# Mutations in a nanobody modelled against UPF0102 protein A3I72_08485

A surface that mixes charged and nonpolar side chains poses a double problem: a binder must cover the nonpolar groups without leaving charges buried and unpaired. The largely helical site considered here, on UPF0102 protein A3I72_08485 from the Nitrospinae/Tectomicrobia group, set arginines, histidines and a glutamate beside leucines. All structures and binding effects below were predicted by computation, and none was measured.

Target: MAREPARSGGARGEEAAGRHLEKCGYRILVRNYRGPRYEVDIVAEEKGVLAFVEVKTRRPGEDESGLLAVGPAKQHRIRRAAEHYLLTHPEARSAFCRFDVVIVEAGPGGEARPLRLLRDAFR

Starting nanobody: QVQLVESGGGLVQAGGSLRLSCAASRSISNITAMGWYRQAPGKQRELVADIVRFLPPYYADSVKGRFTIARDNAKNTAYLQMNSLKPEDTAVYYCNAEDLDDPENDLWGQGTQVTVSS

A model of the two together, with the target as the first chain:
């Protein structure tokens, strides 16, 4: 059976995270949102809450616990992308905002699979 | 050219308070974020607090509950209220602002010294 050309691991991870979020009741609004300087992987809505989601890929041998923490520099970048989203989407400004993390890892066939969803990972 | 000017630094005893101010030299219509960084001797500059238009303020873990950031958009001014100061808060504090019209080039102040004596 002919296979499609392989996509990069990051793109496969973000696609897998999106599908997982939908199964968890999220509605995906934007993938790979880019502000003027900063970006966030997924913008989604869950029960009236606007979630800005960072997707992290677990590498072989990597400790999951380190992946759940988002360092101050990354938090700063995600917050600035979120602000730009809110500046350009006035209808979203009344929603509570949340910052979530999804961890994925590559499966045996190169397919990314979700490992963990952490709601409210940072503020 | 727009410049940021910090004020309110100084020497204070542990347990005391200071209020830093940061004002833009003229109106900047598209400031998206303002914040405070600090740098102690021999250490890297660290983000202390920032405030953006539509999100709750951010605070470093080391200052949560003690520091409060506020912004007056009419005056293009950010404030950092620093309570319960500790000797480890001693540093040069720098104001920072992001202008949406020039996001590649943040605005920075010259810094103001905060010294907390035991």
């Amino acid at each position: 059976m002919a296979r499609e050309p392989a996509r990069s691991g990051g793109a496969r991870g973000e696609e897998a995270a999106g599908r997982h979020l939908e199964k968890c009741g999220y509605r995906i609004l934007v993938r790979n949102y880019r502000g003027p300087r900063y970006e966030v992987d997924i913008v989604a809505e869950e029960k009236g809450v606007l979630a800005f989601v960072e997707v992290k890929t677990r590498r072989p041998g990597e400790d999951e616990s380190g992946l759940l923490a988002v360092g101050p520099a990354k938090q700063h970048r995600i917050r600035r992308a979120a602000e730009h989203y809110l500046l350009t989407h006035p209808e979203a400004r009344s929603a509570f905002c949340r910052f979530d993390v999804v961890i994925v890892e590559a499966g045996p066939g190169g397919e990314a699979r979700p490992l963990r969803l952490l709601r409210d990972a940072f503020r | 050219q727009v410049q940021l000017v910090e004020s309110g630094g100084g020497l204070v005893q542990a347990g005391g308070s200071l209020r830093l101010s940061c004002a833009a030299s003229r109106s900047i219509s598209n400031i998206t974020a303002m914040g405070w960084y600090r740098q102690a001797p021999g250490k890297q500059r660290e983000l202390v607090a920032d405030i953006v238009r539509f999100l709750p303020p951010y605070y470093a873990d080391s200052v949560k509950g003690r520091f409060t950031i506020a912004r007056d958009n009419a005056k293009n001014t950010a404030y950092l209220q620093m309570n319960s100061l500790k000797p480890e808060d001693t540093a040069v504090y720098y104001c920072n602002a992001e202008d949406l019209d020039d996001p590649e080039n943040d605005l920075w102040g010259q810094g103001t010294q905060v010294t907390v004596s035991s």

Numbering runs sequentially along each chain rather than by an antibody scheme. Each mutant was built from, and compared with, the best design so far, called the incumbent.

## F54S/E98W

Predicted binding was greatly reduced by F54S/E98W. In the starting nanobody, Phe54 of CDR2 rested against the target's Leu87, and Glu98 of CDR3 formed a salt bridge with the target's Arg80. The mutant, which had no reliable pose, gave up both a nonpolar ring and a charge; either loss could have mattered.

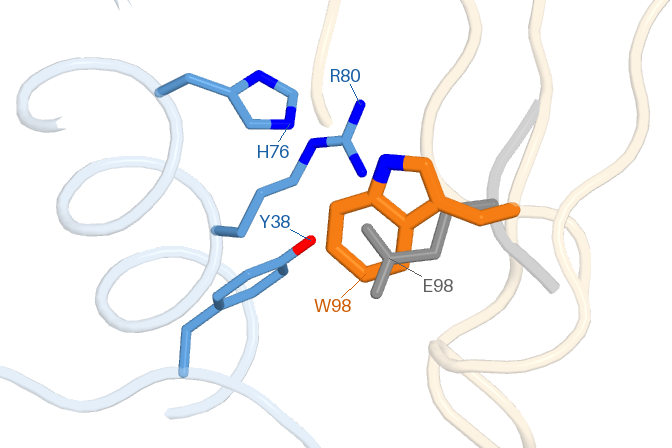
E98W overlaid on the earlier pose near target Tyr38, His76 and Arg80, with the old side chain gray, the new one orange and target residues blue. Here and below, any dashes link polar atoms that lie close in one sampled model; only those that persist from model to model count as bonds in the text.

## F54D/Y58H

F54D/Y58H came out far behind in the prediction. Aspartate was a poor chemical match for the target's Leu87, while Tyr58, also in CDR2, had only grazed the target's Pro72. The mutant could not be placed with confidence, and the two effects were not separable.

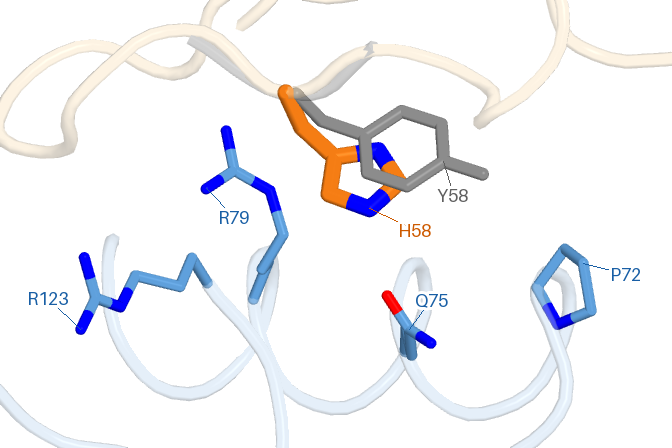
Y58H overlaid on the earlier pose near target Pro72, Gln75, Arg79 and Arg123.

## F54A/P56Y

With F54A/P56Y, predicted binding was reduced and the pose uncertain. Alanine offered the target's Leu87 much less surface than phenylalanine. Pro56 had no lasting target contact, but replacing it may have loosened CDR2.

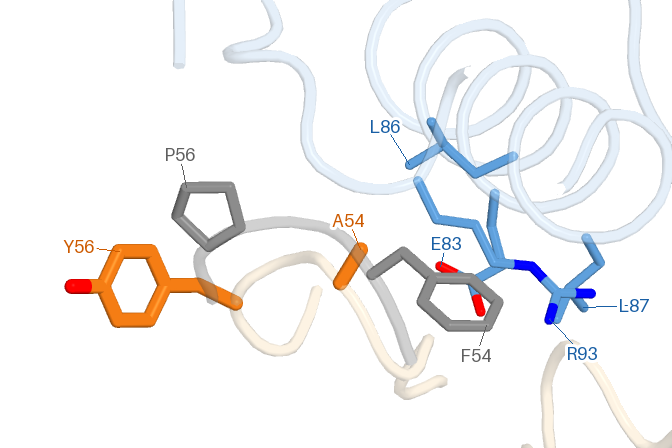
F54A/P56Y with target Glu83, Leu86, Leu87 and Arg93.

## D106E

D106E came out behind in the prediction. Asp106 of CDR3 had formed a salt bridge with the target's Arg37. Glutamate kept the charge and added a methylene, possibly disturbing that pairing, but no dependable pose showed whether it did.

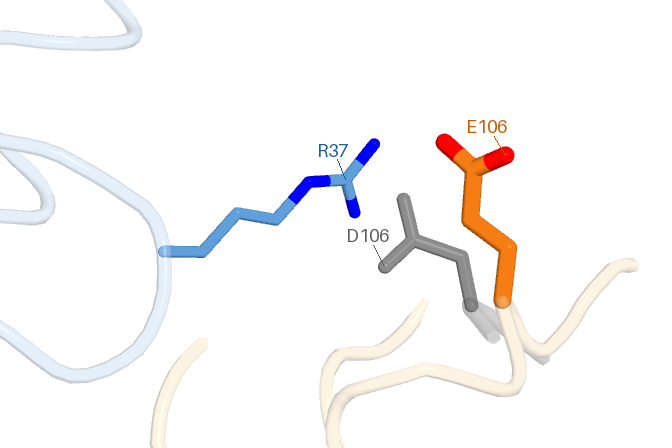
D106E overlaid on the earlier pose beside target Arg37.

## L55D/E104Y

Predicted binding was reduced for L55D/E104Y, whose placement was unresolved. Leu55 of CDR2 had lain against the target's Arg79, and Glu104 of CDR3 had brushed the target's Pro36. Although aspartate can pair with arginine, it may have been a poor substitute for leucine's nonpolar surface.

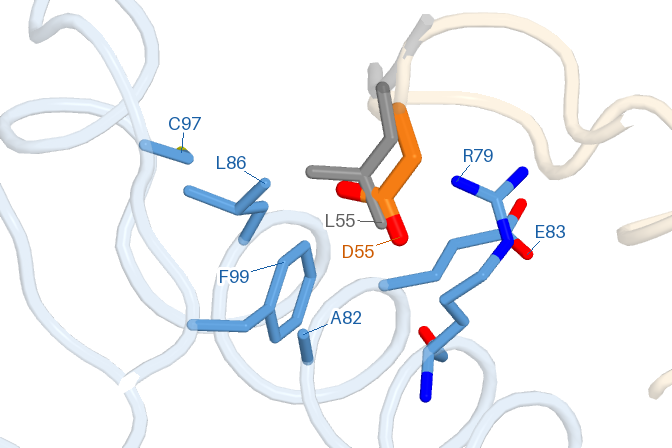
L55D overlaid on the earlier pose near target Arg79, Glu83, Cys97 and Phe99.

## Y58E

The Y58E mutant fell behind in the prediction and lacked a reliable pose. The slight contact between Tyr58 and the target's Pro72 did not explain this result.

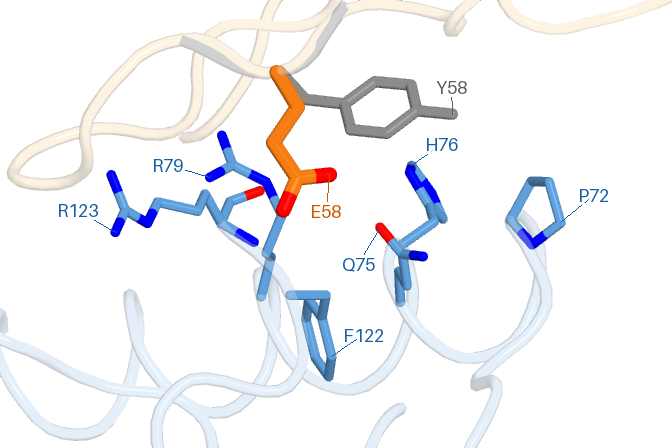
Y58E overlaid on the earlier pose near target Pro72, His76 and Arg79.

## P56L

P56L reduced predicted binding and left the pose in doubt. Since Pro56 had no persistent target contact, the cost may have come from losing proline's restraint on the CDR2 backbone.

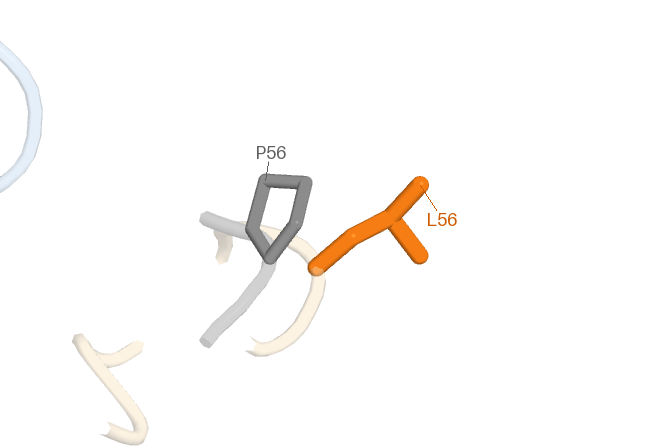
P56L, with no target residue close enough to be drawn.

## A33E/D106E

Predicted binding was greatly improved by A33E/D106E, which became the incumbent. Ala33 of CDR1 had scarcely reached the target's Arg80. Glu33 lay against that arginine, formed a salt bridge with it, and both contacted and hydrogen-bonded to the target's His76. Glu106 rested against the target's Arg37 but now paired with Arg80.

Elsewhere, the binder's Glu98 switched its salt bridge from Arg80 to Arg37, its Asp50 lost a hydrogen bond to His76, and its Phe54 backbone gained one to the target's Glu83. Because D106E alone had come out behind, the gain probably arose from placing an acid at position 33 among basic neighbours, whether independently or together with Glu106.

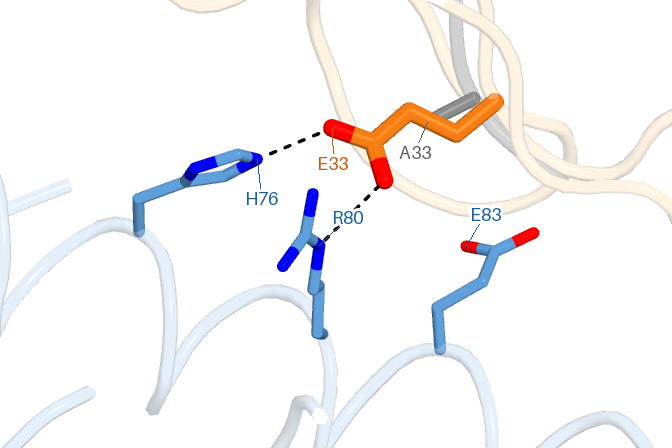
A33E with target His76, Arg80 and Glu83.

## F54L/P56I

F54L/P56I finished far behind in the prediction, without a dependable pose. In the new incumbent, Phe54 nestled against the target's Glu83, Leu86, Leu87 and Arg93, and the Pro56 backbone hydrogen-bonded to the target's Arg79. A smaller side chain and a less constrained loop could each have disturbed that fit.

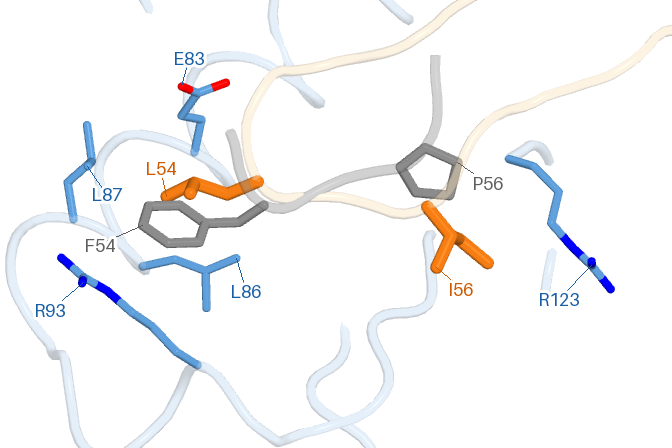
F54L/P56I with target Glu83, Leu86, Leu87, Arg93 and Arg123.

## D50Y

D50Y came out ahead in the prediction and was carried forward with A33E/D106E. Asp50 of CDR2 had formed a salt bridge with the target's Arg79. Tyr50 hydrogen-bonded to that arginine instead and lay against both it and the target's His76, so it apparently kept a polar link while covering more surface.

The binder's Leu55 also gained contact with the target's Glu83 and Phe99, and a backbone hydrogen bond to Glu83. In exchange, the binder lost Tyr58's contact with Arg79, Glu33's close packing against Arg80, and Glu106's salt bridge to Arg80.

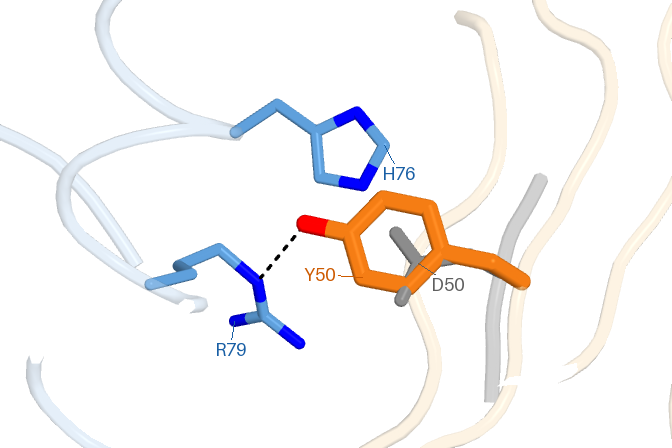
D50Y with target His76 and Arg79.

## V52S/F54L

For V52S/F54L, predicted binding was reduced. Ser52 of CDR2 kept valine's contact with the target's Glu83 and added a hydrogen bond, while Leu54 retained the partners of Phe54. However, the binder's Leu55 left the target's Cys97 and Phe99 and met Ala82. The binder's Glu98, paired again with the target's Arg80 in the incumbent, exchanged that bridge for a hydrogen bond to the target's His84. These losses may have outweighed the new bonds.

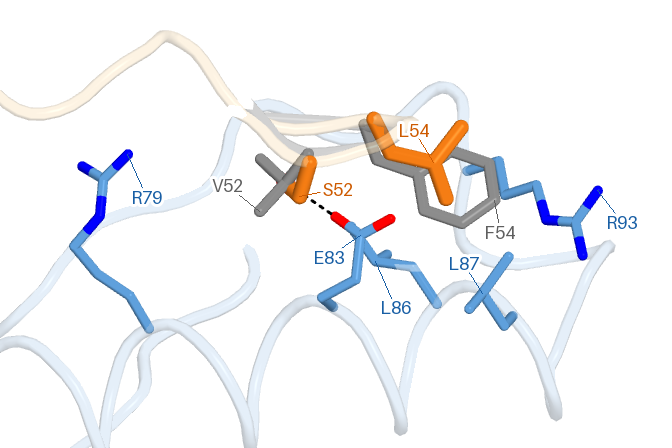
V52S/F54L with target Arg79, Glu83, Leu86, Leu87 and Arg93.

## F54L/L55T

Predicted binding was sharply reduced with F54L/L55T, and no trustworthy pose emerged. Leu55 had touched the target's Arg79, Glu83, Cys97 and Phe99. Shortening it to threonine while removing the neighbouring Phe54 ring probably left this largely nonpolar patch poorly filled.

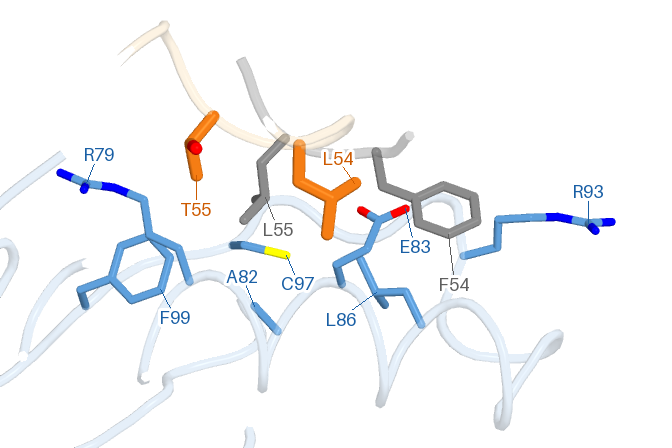
F54L/L55T with target Arg79, Glu83, Leu86, Cys97 and Phe99.

## L55N/P103H

The prediction put L55N/P103H far behind, with its placement uncertain. Asparagine brought a polar amide to the position that had faced the target's Cys97 and Phe99. Pro103 had only skimmed the target's Pro36 and Arg37, but its replacement could also have reshaped CDR3.

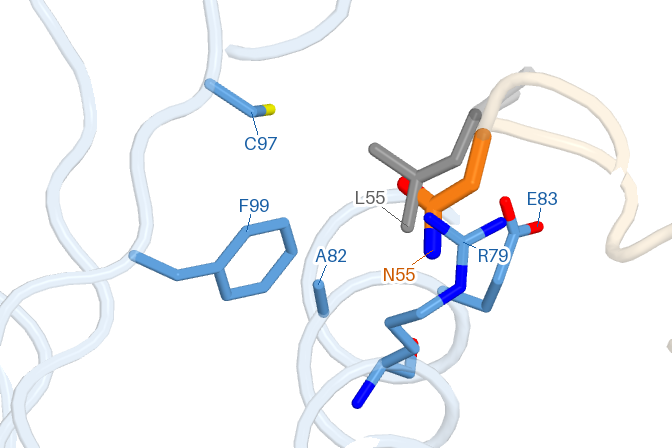
L55N overlaid on the earlier pose near target Arg79, Glu83, Cys97 and Phe99.

## L55M/E104D

L55M/E104D reduced predicted binding. Met55 preserved the backbone hydrogen bond to the target's Glu83 and the contacts with Glu83, Cys97 and Phe99, but lost Arg79. The shorter Asp104 hardly reached the target's Pro36, against which Glu104 had rested, and the binder's Glu98 lost its bridge to the target's Arg80. Neither mutation could be singled out as the cause.

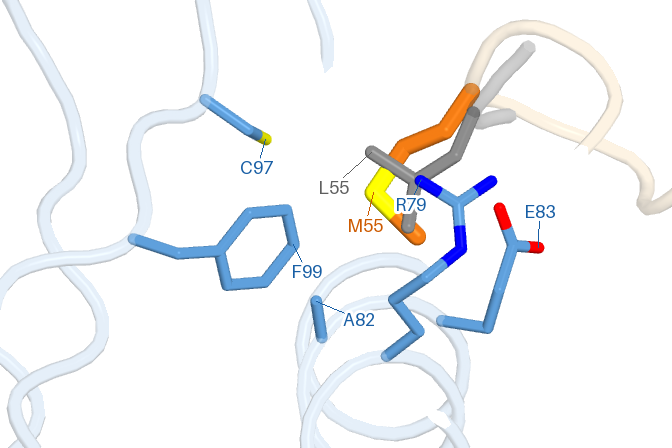
L55M with target Arg79, Ala82, Glu83, Cys97 and Phe99.

## T32Y

T32Y came out far behind in the prediction. Thr32 of CDR1 had sat against the target's Leu87, as had the binder's Arg53, Phe54 and Leu100. Tyrosine may have been too bulky for this shared space, although the pose was too uncertain to confirm a clash.

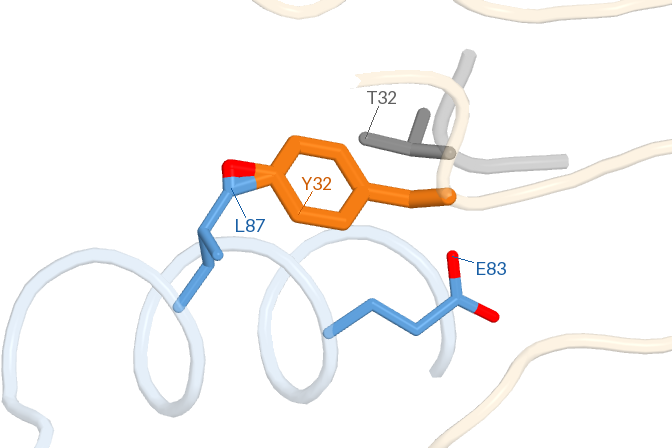
T32Y with target Glu83 and Leu87.

## R53Y/L100E

Predicted binding was greatly reduced by R53Y/L100E, which had no settled pose. Arg53 of CDR2 had contacted the target's Leu87 and hydrogen-bonded through its backbone to the target's Glu83. Leu100 of CDR3 had covered the target's His84 and Leu87. A rigid ring at one position or a carboxylate at the other could have disrupted this packing.

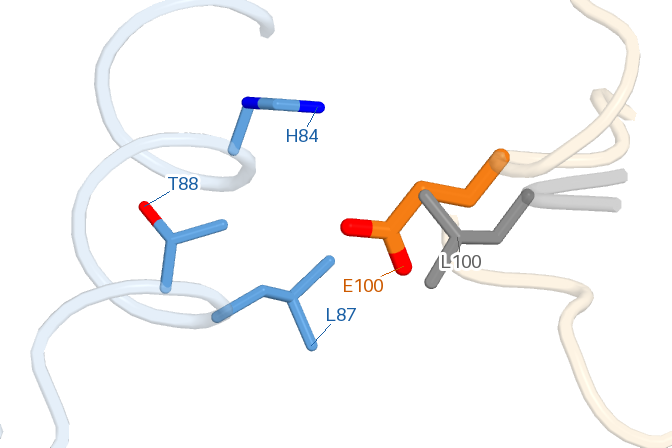
L100E overlaid on the earlier pose near target His84, Leu87 and Thr88.

## What the predictions favored

The best design, A33E/D50Y/D106E, came out far ahead of the start in the prediction, with a moderately confident interface.

Final nanobody: QVQLVESGGGLVQAGGSLRLSCAASRSISNITEMGWYRQAPGKQRELVAYIVRFLPPYYADSVKGRFTIARDNAKNTAYLQMNSLKPEDTAVYYCNAEDLDDPENELWGQGTQVTVSS

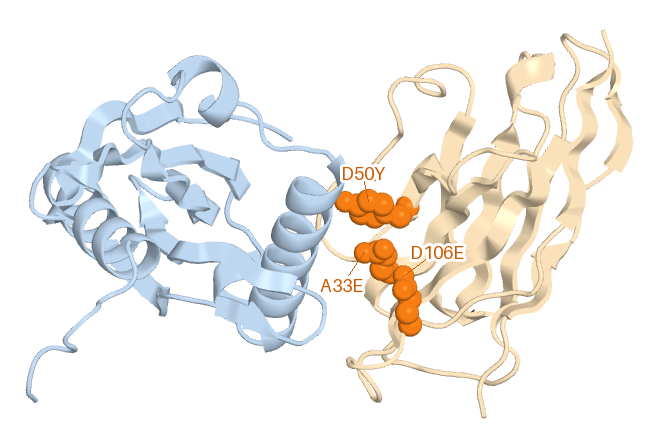
The final complex, with the target pale blue, the binder pale orange and side chains that differ from the start as orange spheres.

Against the target's basic residues, the predictions favored acids at binder positions 33 and 98, facing Arg80, and a hydrogen-bonding aromatic at 50, against His76 and Arg79. The binder's Glu106 ultimately paired with Arg37, but that mutation was favored only alongside Glu33.

The other anchor was CDR2, whose backbone at positions 53 to 55 hydrogen-bonded to the target's Glu83. The favored binder kept aromatic Phe54 against the target's Leu86 and Leu87, aliphatic Leu55 against Cys97 and Phe99, and small Thr32 and nonpolar Leu100 around Leu87.

The predictions argued against bulk at binder position 32, an acid at 58 and loss of Pro56. They also disfavored smaller or polar residues at 54, polar ones at 55 and an acid at 100, although these were tested only alongside other mutations.